A nanobody against a bacterial cupredoxin-like protein

The starting design was a 121-residue nanobody, modelled with its three binding loops (CDR1 to CDR3) and part of its framework resting against the strands and loops of a bacterial EfeO-type cupredoxin-like domain-containing protein. All structures and outcomes here are model predictions, and none was measured in an experiment.

Target sequence: MNRFAAAVFFLVTGFAGAAAAETYTLTIKDHKFDPAELKIPAEKAATLVVKNLDATPEEFESKPLRIEKVVPANSEATFQLRALKPGRYKFFGEFHEDSAKGEVIVE

Starting design: EVQLVESGGGLVQPGGSLTLSCAASGSKIINSNMAWYRQAPGKKRELVAGILYGGKPVYMDSVKGRFTISRDNAKNSVYLQMNSLRAEDTAVYYCTARDERLPNTPGNRYWGQGTLVTVSS

A model of the two together, with the target as the first chain:
């Protein structure tokens, strides 16, 4: 007799009720970010959506945000940002670094 | 300092195939994001394909499914296999390298001299 079926039921108690994070959007078009300066409140978690409207891929990269992810052509990627201390957090597009750049301004 | 030498360009008919090679010297490419750009006469240079130091390839939409980028770290080389070539693929193709550990400035991206691909009947 196998009795393993009962061990899984308490996994239902997960913490799905965390406080909702505000969503912020960056758009890539013509190898530029819009807005180039994105303001978010300090010490609050946030959701960042990066939408790539170009027909070429881009790598959204920010060492201070600890993000390095390709956003394919005509697609988007979503990132969860931890609560950040006030400051300026640079980001850029790896493949178009001379035009695709900006900052998240946390204040 | 990294030097990049492209080869494999030439004249090919529509529907044909070419393999471009990019041999790197002066530094190992294992820590570099590698890419192919192209520039057609009178047009801006554009990204064709990239292969990041983590190994995942990416492509512009118009070449997806026709072109394949790959790297061989033992040969310190990057390749672009181009199939089903079209007239609009005619351009000078440039290999690039950027060490992921360095600041992202124009001086930290190295460019080859380019190799010409002509797709014509």
């Amino acid at each position: 007799m196998n009795r393993f079926a009962a061990a899984v039921f308490f996994l239902v108690t997960g913490f799905a009720g965390a406080a909702a994070a505000e969503t912020y959007t960056l758009t890539i078009k013509d190898h530029k970010f819009d807005p180039a300066e994105l303001k978010i409140p300090a010490e609050k978690a946030a959701t960042l959506v990066v939408k790539n409207l170009d027909a070429t891929p881009e790598e959204f990269e920010s060492k201070p945000l600890r993000i390095e992810k390709v956003v394919p052509a005509n697609s988007e990627a979503t990132f969860q940002l931890r609560a950040l201390k006030p400051g300026r957090y640079k980001f850029f597009g790896e493949f178009h670094e001379d035009s695709a750049k900006g900052e998240v301004i946390v204040e | 300092e990294v030097q990049l030498v492209e080869s494999g360009g030439g004249l090919v008919q529509p529907g044909g195939s070419l393999t471009l090679s990019c041999a790197a010297s002066g530094s190992k490419i294992i820590n570099s994001n590698m890419a192919w750009y192209r520039q057609a006469p009178g047009k801006k240079r554009e990204l064709v394909a990239g292969i990041l130091y983590g190994g995942k390839p990416v492509y512009m939409d118009s070449v997806k499914g026709r072109f394949t980028i790959s790297r061989d770290n033992a040969k310190n080389s990057v390749y672009l296999q181009m199939n089903s070539l079209r007239a609009e693929d005619t351009a000078v193709y440039y290999c690039t390298a950027r060490d992921e550990r360095l600041p992202n400035t124009p001086g930290n991206r190295y460019w080859g001299q380019g190799t010409l691909v002509t797709v014509s009947s």

Residues are numbered sequentially along each chain, not by an antibody scheme. The binder's Leu47, Leu52 and Val58 gathered around the target's Phe95, while its Asn33, Arg98 and Arg109 met the target's Glu94.

Round 1 changed the binder's asparagine 33 to arginine, valine 58 to methionine and asparagine 104 to aspartate. When these were introduced, predicted binding declined sharply. Asn33 had hydrogen-bonded to the target's Glu94, Val58 had covered its Pro57, Val70 and Phe95, and Asn104 had leaned on its Phe92 and Glu97. The variant could not be placed reliably, and no single mutation could be blamed.

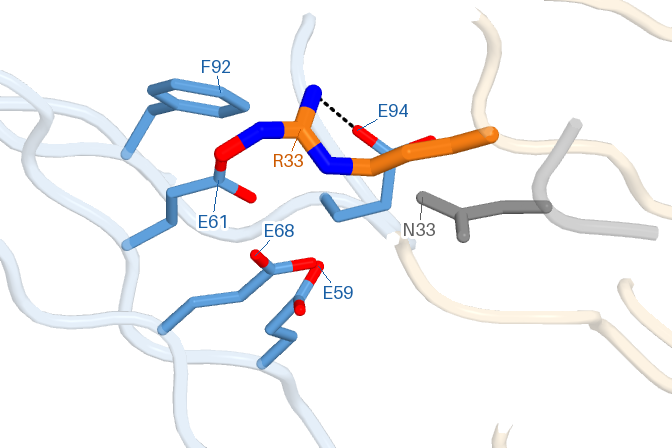
Asparagine 33 to arginine near target Glu59, Glu61, Glu68 and Glu94, with the old side chain gray, the new one orange and target residues blue. Throughout, dashed lines are the polar contacts of just the one model drawn; only those that persist from model to model count as bonds in the text.

Round 2 tried glycine 50 to histidine, arginine 98 to histidine and glutamate 100 to aspartate. On this prediction, they would make binding far weaker than the start's. No dependable complex emerged. Possibly the design missed Arg98's salt bridge to target Glu94, or histidine crowded target Phe95 where Gly50 had only grazed it.

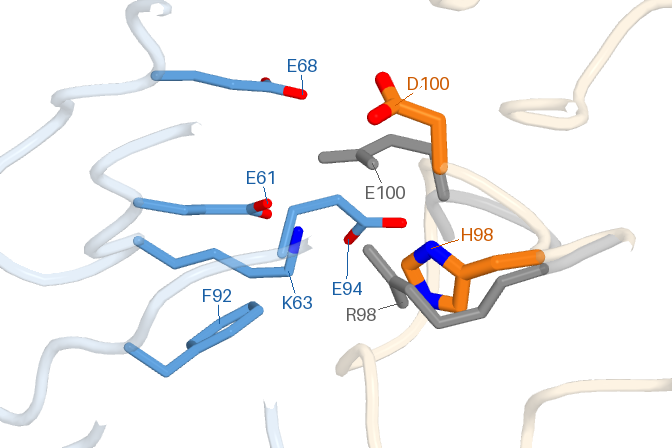
Glutamate 100 to aspartate and arginine 98 to histidine, overlaid on the earlier pose near target Lys63 and Glu94.

Round 3, arginine 109 to tyrosine, was likely very detrimental to binding relative to the start. This CDR3 arginine had formed salt bridges with the target's Glu94 and Glu97 and a hydrogen bond to the Glu94 backbone. The variant's placement was uncertain, but a neutral ring cannot replace that charge pairing.

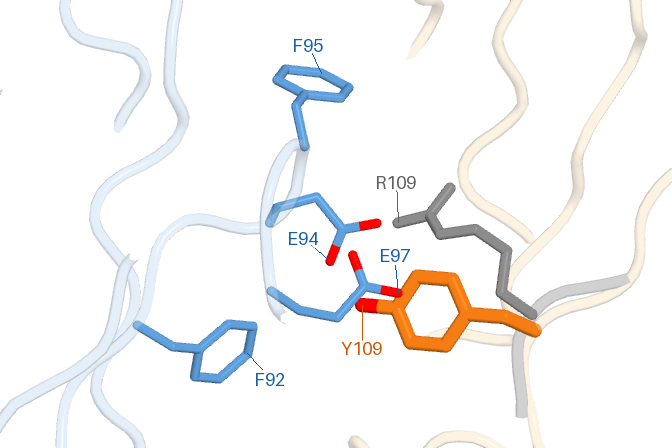
Arginine 109 to tyrosine, overlaid on the earlier pose near target Glu94 and Glu97.

Round 4 combined glycine 50 to aspartate, tyrosine 53 to phenylalanine and valine 58 to tyrosine. The outcome was a binder likely far looser than the start. With no trustworthy pose, one can only suspect that a charge beside target Phe95, or a large ring in Val58's hydrophobic spot, fitted poorly.

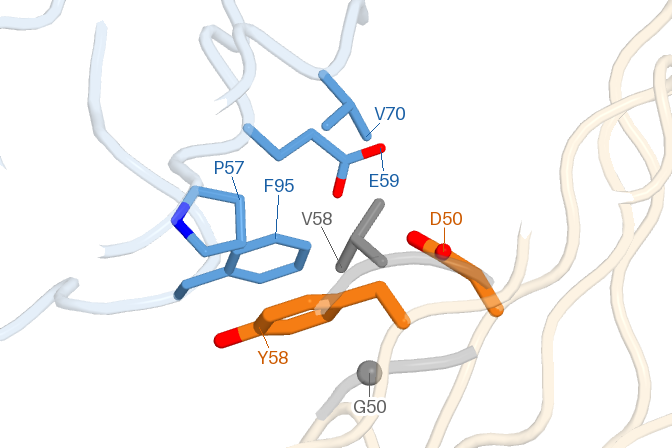
Valine 58 to tyrosine and glycine 50 to aspartate near target Pro57, Glu59, Val70 and Phe95.

Round 5, glutamate 100 to lysine, was expected to improve binding greatly. The CDR3 glutamate had paired with the target's Lys63, but it also sat close to the target's Glu59, Glu61, Glu68 and Glu94, all negative like itself. Lysine formed salt bridges with that whole cluster. Turning repulsion into attraction apparently outweighed losing both the Lys63 pairing and binder Leu52's contact with target Phe95. This became the best design so far.

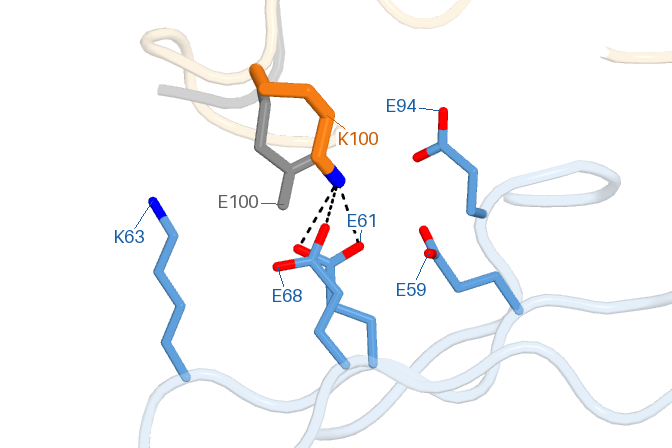
Glutamate 100 to lysine among target Glu59, Glu61, Lys63, Glu68 and Glu94.

Round 6 brought asparagine 33 to arginine, proline 106 to leucine and arginine 109 to glutamine. When they entered the best design so far, modelled binding fell steeply. Arg33 gained salt bridges to the target's Glu59 and Glu94, but Leu106 lost proline's contact with target Glu97, and Gln109 kept none of arginine's interactions.

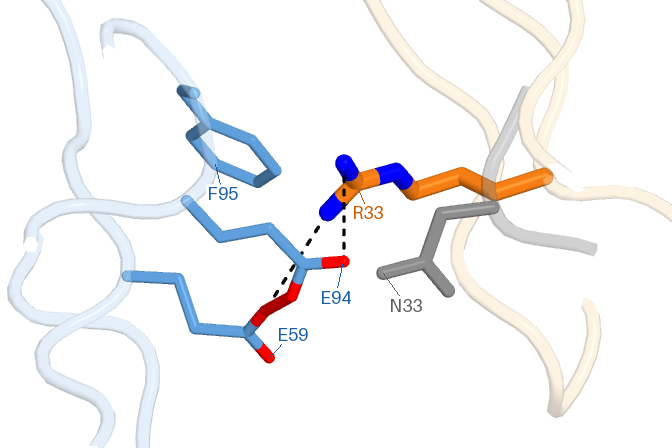
Asparagine 33 to arginine beside target Glu59, Glu94 and Phe95.

Round 7 tried valine 58 to isoleucine, lysine 100 to valine and proline 106 to asparagine. On this prediction, binding would be weaker. Ile58 covered the same target residues as valine, but Val100 gave up the salt bridges to the acidic cluster and Asn106 let go of target Glu97. Either loss could have contributed.

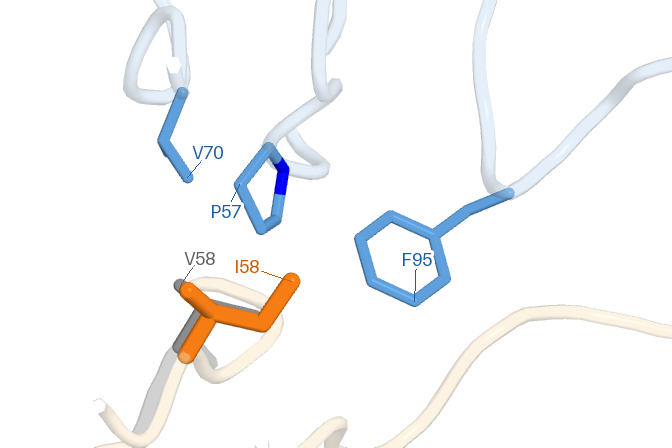
Valine 58 to isoleucine against target Pro57, Val70 and Phe95.

Round 8, asparagine 104 to proline, was likely beneficial for binding relative to the best design so far. Proline rested on target Phe92 just as asparagine had. Elsewhere, the binder's Leu47, Leu52 and Lys56 gained contacts with the target's Thr56, Phe95 and Val70, respectively. Proline restricts the backbone, so it may have steadied CDR3 and helped the whole face settle. The mutation was kept alongside Lys100.

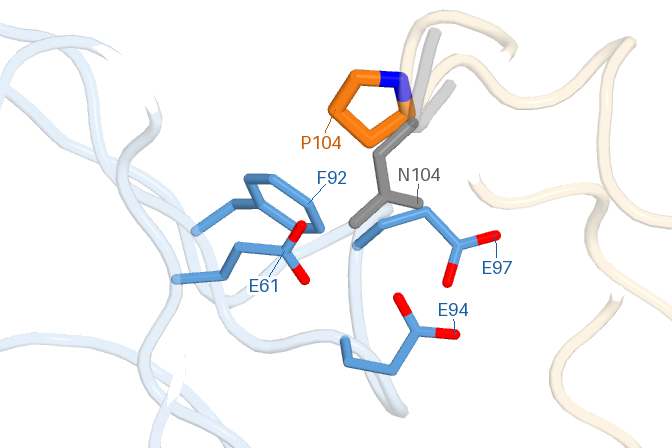
Asparagine 104 to proline near target Phe92, Glu94 and Glu97.

Round 9 combined leucine 52 to proline, tyrosine 53 to glutamine and arginine 109 to lysine. The resulting binder was likely much looser than the best design so far. Leu52 had pressed against the target's Glu59 and Phe95, whereas proline only brushed the surface, and Gln53 made no lasting contact. Lys109 kept a salt bridge to target Glu97 but lost hold of Glu94, hinting that charge alone does not reproduce arginine's broad hydrogen-bonding group.

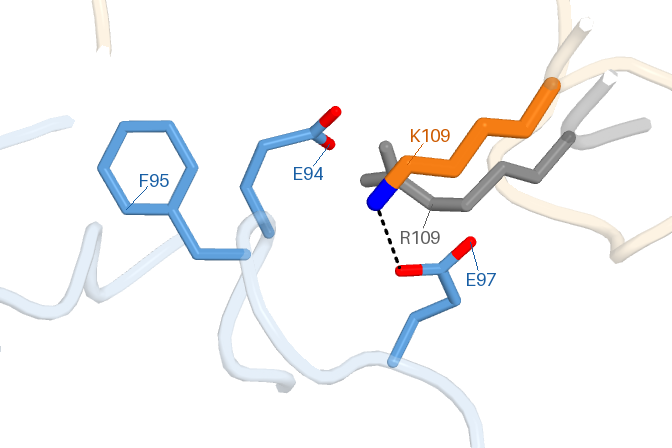
Arginine 109 to lysine beside target Glu94, Phe95 and Glu97.

Round 10 changed isoleucine 30 to serine, glycine 54 to threonine and lysine 100 to histidine, which together were expected to improve binding. The contacts did not explain why. Positions 30 and 54 had no steady target contact before or after, His100 only skimmed the target's Glu61, Lys63 and Glu68 where lysine had made salt bridges, and binder Arg109 lost its salt bridge to target Glu94. All three mutations were carried forward, with none individually credited.

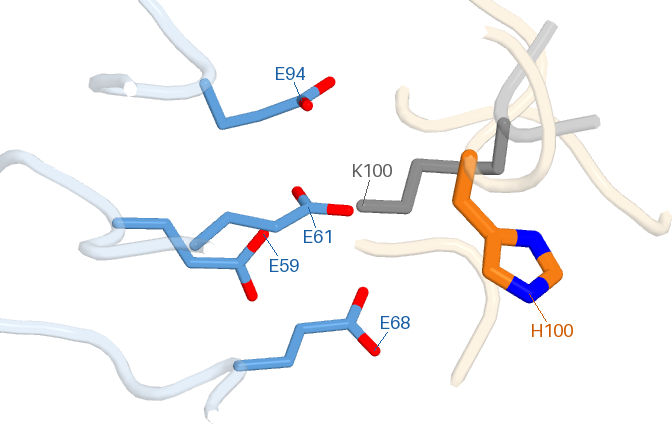
Lysine 100 to histidine near target Glu59, Glu61, Glu68 and Glu94.

In round 11, when tyrosine 53 to histidine was introduced, predicted binding held about steady. Either ring made only glancing contact with target Glu68, so little seemed to depend on the choice. Tyrosine stayed.

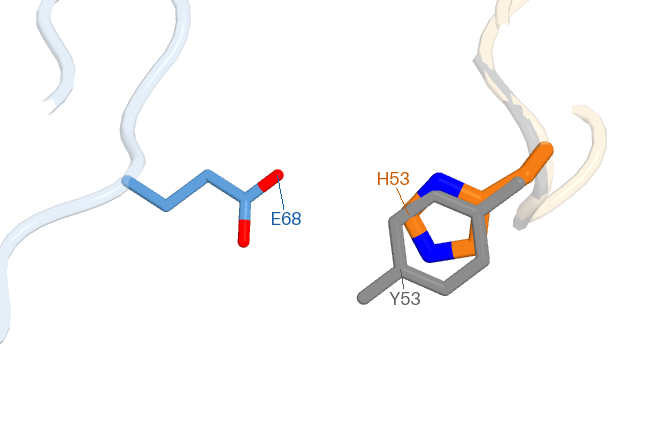
Tyrosine 53 to histidine near target Glu68.

Round 12 tried proline 104 to methionine, which on this prediction would make binding far weaker. Methionine kept proline's contacts with the target's Phe92 and Glu97 and added Glu94, and salt bridges formed elsewhere, although binder Leu52 came off target Phe95. The extra contacts did not help, which fits the idea that proline's value lay in shaping the loop.

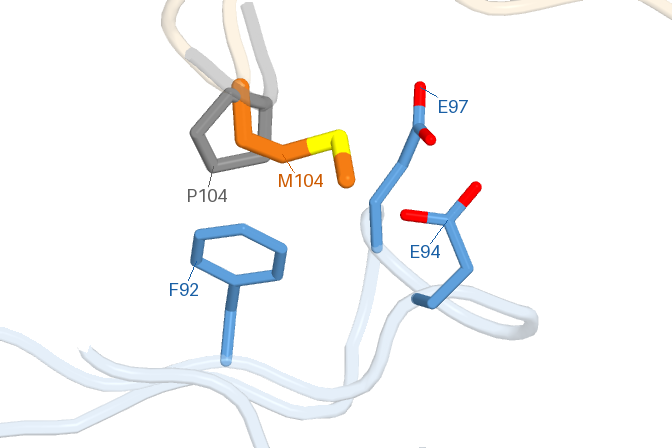
Proline 104 to methionine against target Phe92, Glu94 and Glu97.

Round 13, leucine 102 to valine, was likely neutral for binding. Although it sat in CDR3, this position made no consistent contact with the target in either form. Leucine was retained.

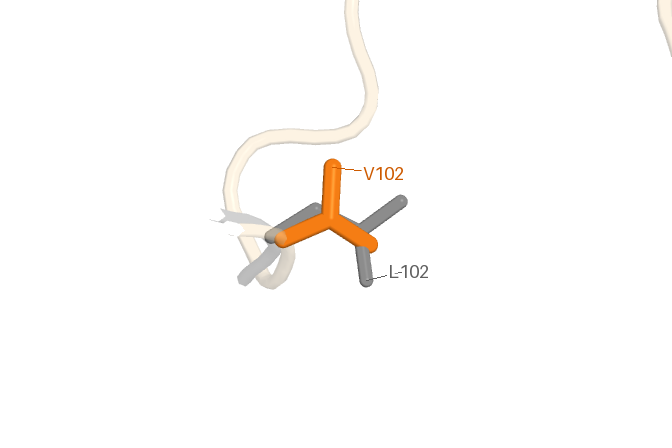
Leucine 102 to valine, with no target residue close enough to draw.

Round 14 combined tyrosine 59 to methionine, proline 104 to valine and arginine 109 to asparagine. The outcome was a binder likely far looser than the best design so far, with no reliable placement. Binder Tyr59 had only grazed target Pro57, so the likelier causes were losing Pro104 and Arg109, each already costly to replace alone.

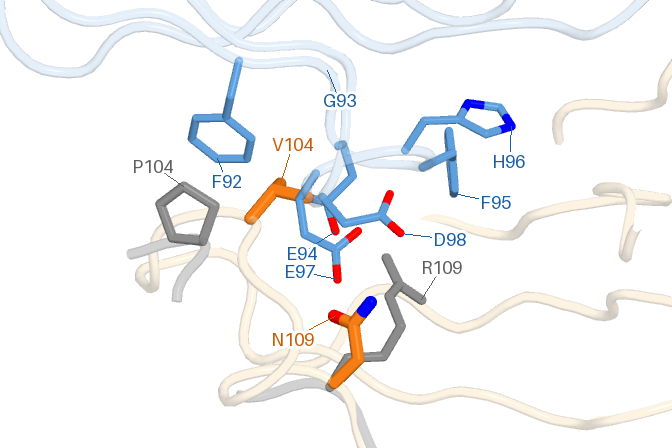
Proline 104 to valine and arginine 109 to asparagine, overlaid on the earlier pose along target Phe92 to Asp98.

Round 15, asparagine 33 to arginine on its own, was expected to weaken binding greatly. Arginine traded this CDR1 position's hydrogen bond to target Glu94 for salt bridges to target Glu59 and Glu68. Meanwhile the binder's Ala35, Leu47 and Leu52 lost contact with the target's Phe95, His96 and Glu59, respectively. The longer side chain probably disturbed the neighboring fit despite its suitable charge.

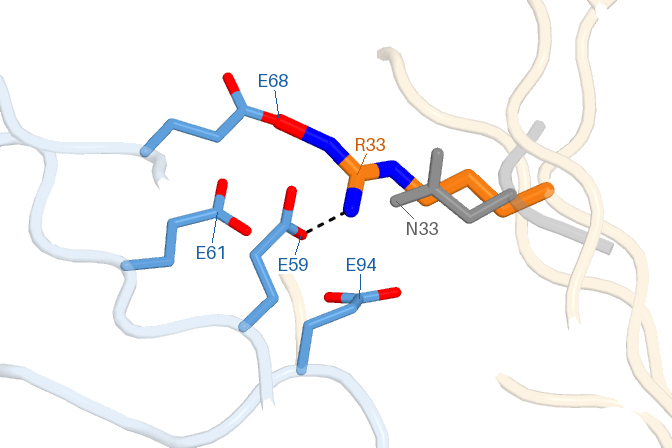
Asparagine 33 to arginine among target Glu59, Glu61, Glu68 and Glu94.

Round 16 brought valine 58 to leucine, tyrosine 59 to isoleucine and arginine 109 to glutamine. With these in place, computed binding declined sharply, and the model settled on no clear pose. Losing Arg109's grip on target Glu94 and Glu97 was a plausible cause, though leucine may also have fitted Val58's patch less well.

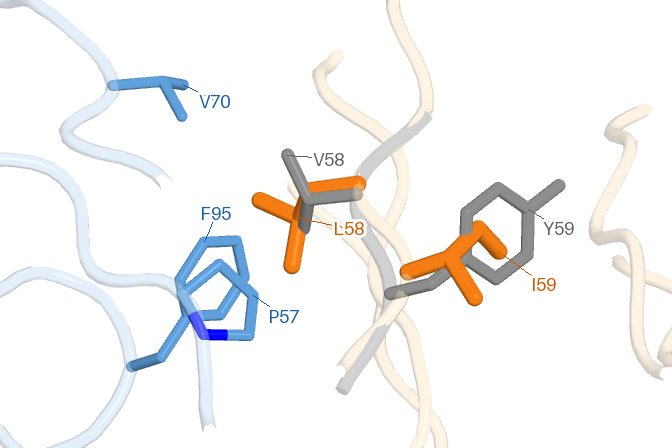
Valine 58 to leucine and tyrosine 59 to isoleucine, overlaid on the earlier pose near target Pro57, Val70 and Phe95.

The best design overall came from round 10 and was predicted to bind far better than the start, with a confidently modelled interface. It differed from the start in carrying Ser30, Thr54, His100 and Pro104.

Final design: EVQLVESGGGLVQPGGSLTLSCAASGSKISNSNMAWYRQAPGKKRELVAGILYTGKPVYMDSVKGRFTISRDNAKNSVYLQMNSLRAEDTAVYYCTARDHRLPPTPGNRYWGQGTLVTVSS

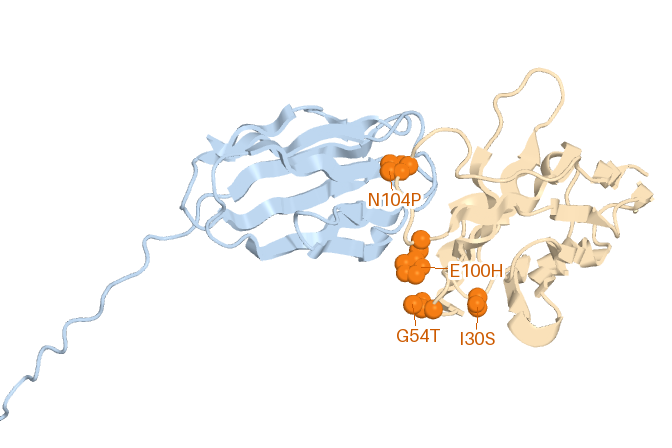
The final complex, with the target pale blue, the binder pale orange and side chains that differ from the start as orange spheres.

Against this target, the predictions favored hydrophobic cover for its Pro57, Val70 and Phe95, supplied by the binder's Ala35, Leu47, Leu52 and Val58 and flanked by hydrogen bonds from framework Tyr37 and Asp61. For the target's Glu94 and Glu97, they favored a compact hydrogen-bonding asparagine at binder position 33 and arginines at 98 and 109. Every variant lacking Arg109 fared far worse, while Arg98 was never tested alone. Proline was the preferred residue at binder position 104, against target Phe92.

The predictions argued against an acid at binder position 100, facing the target's glutamate cluster. Lysine did far better there, and the histidine in the best design suggests that salt bridges at that position were not essential. They also disfavored arginine at 33 and methionine at 104, even though both made new contacts, whereas peripheral positions 53 and 102 tolerated the modest swaps tried.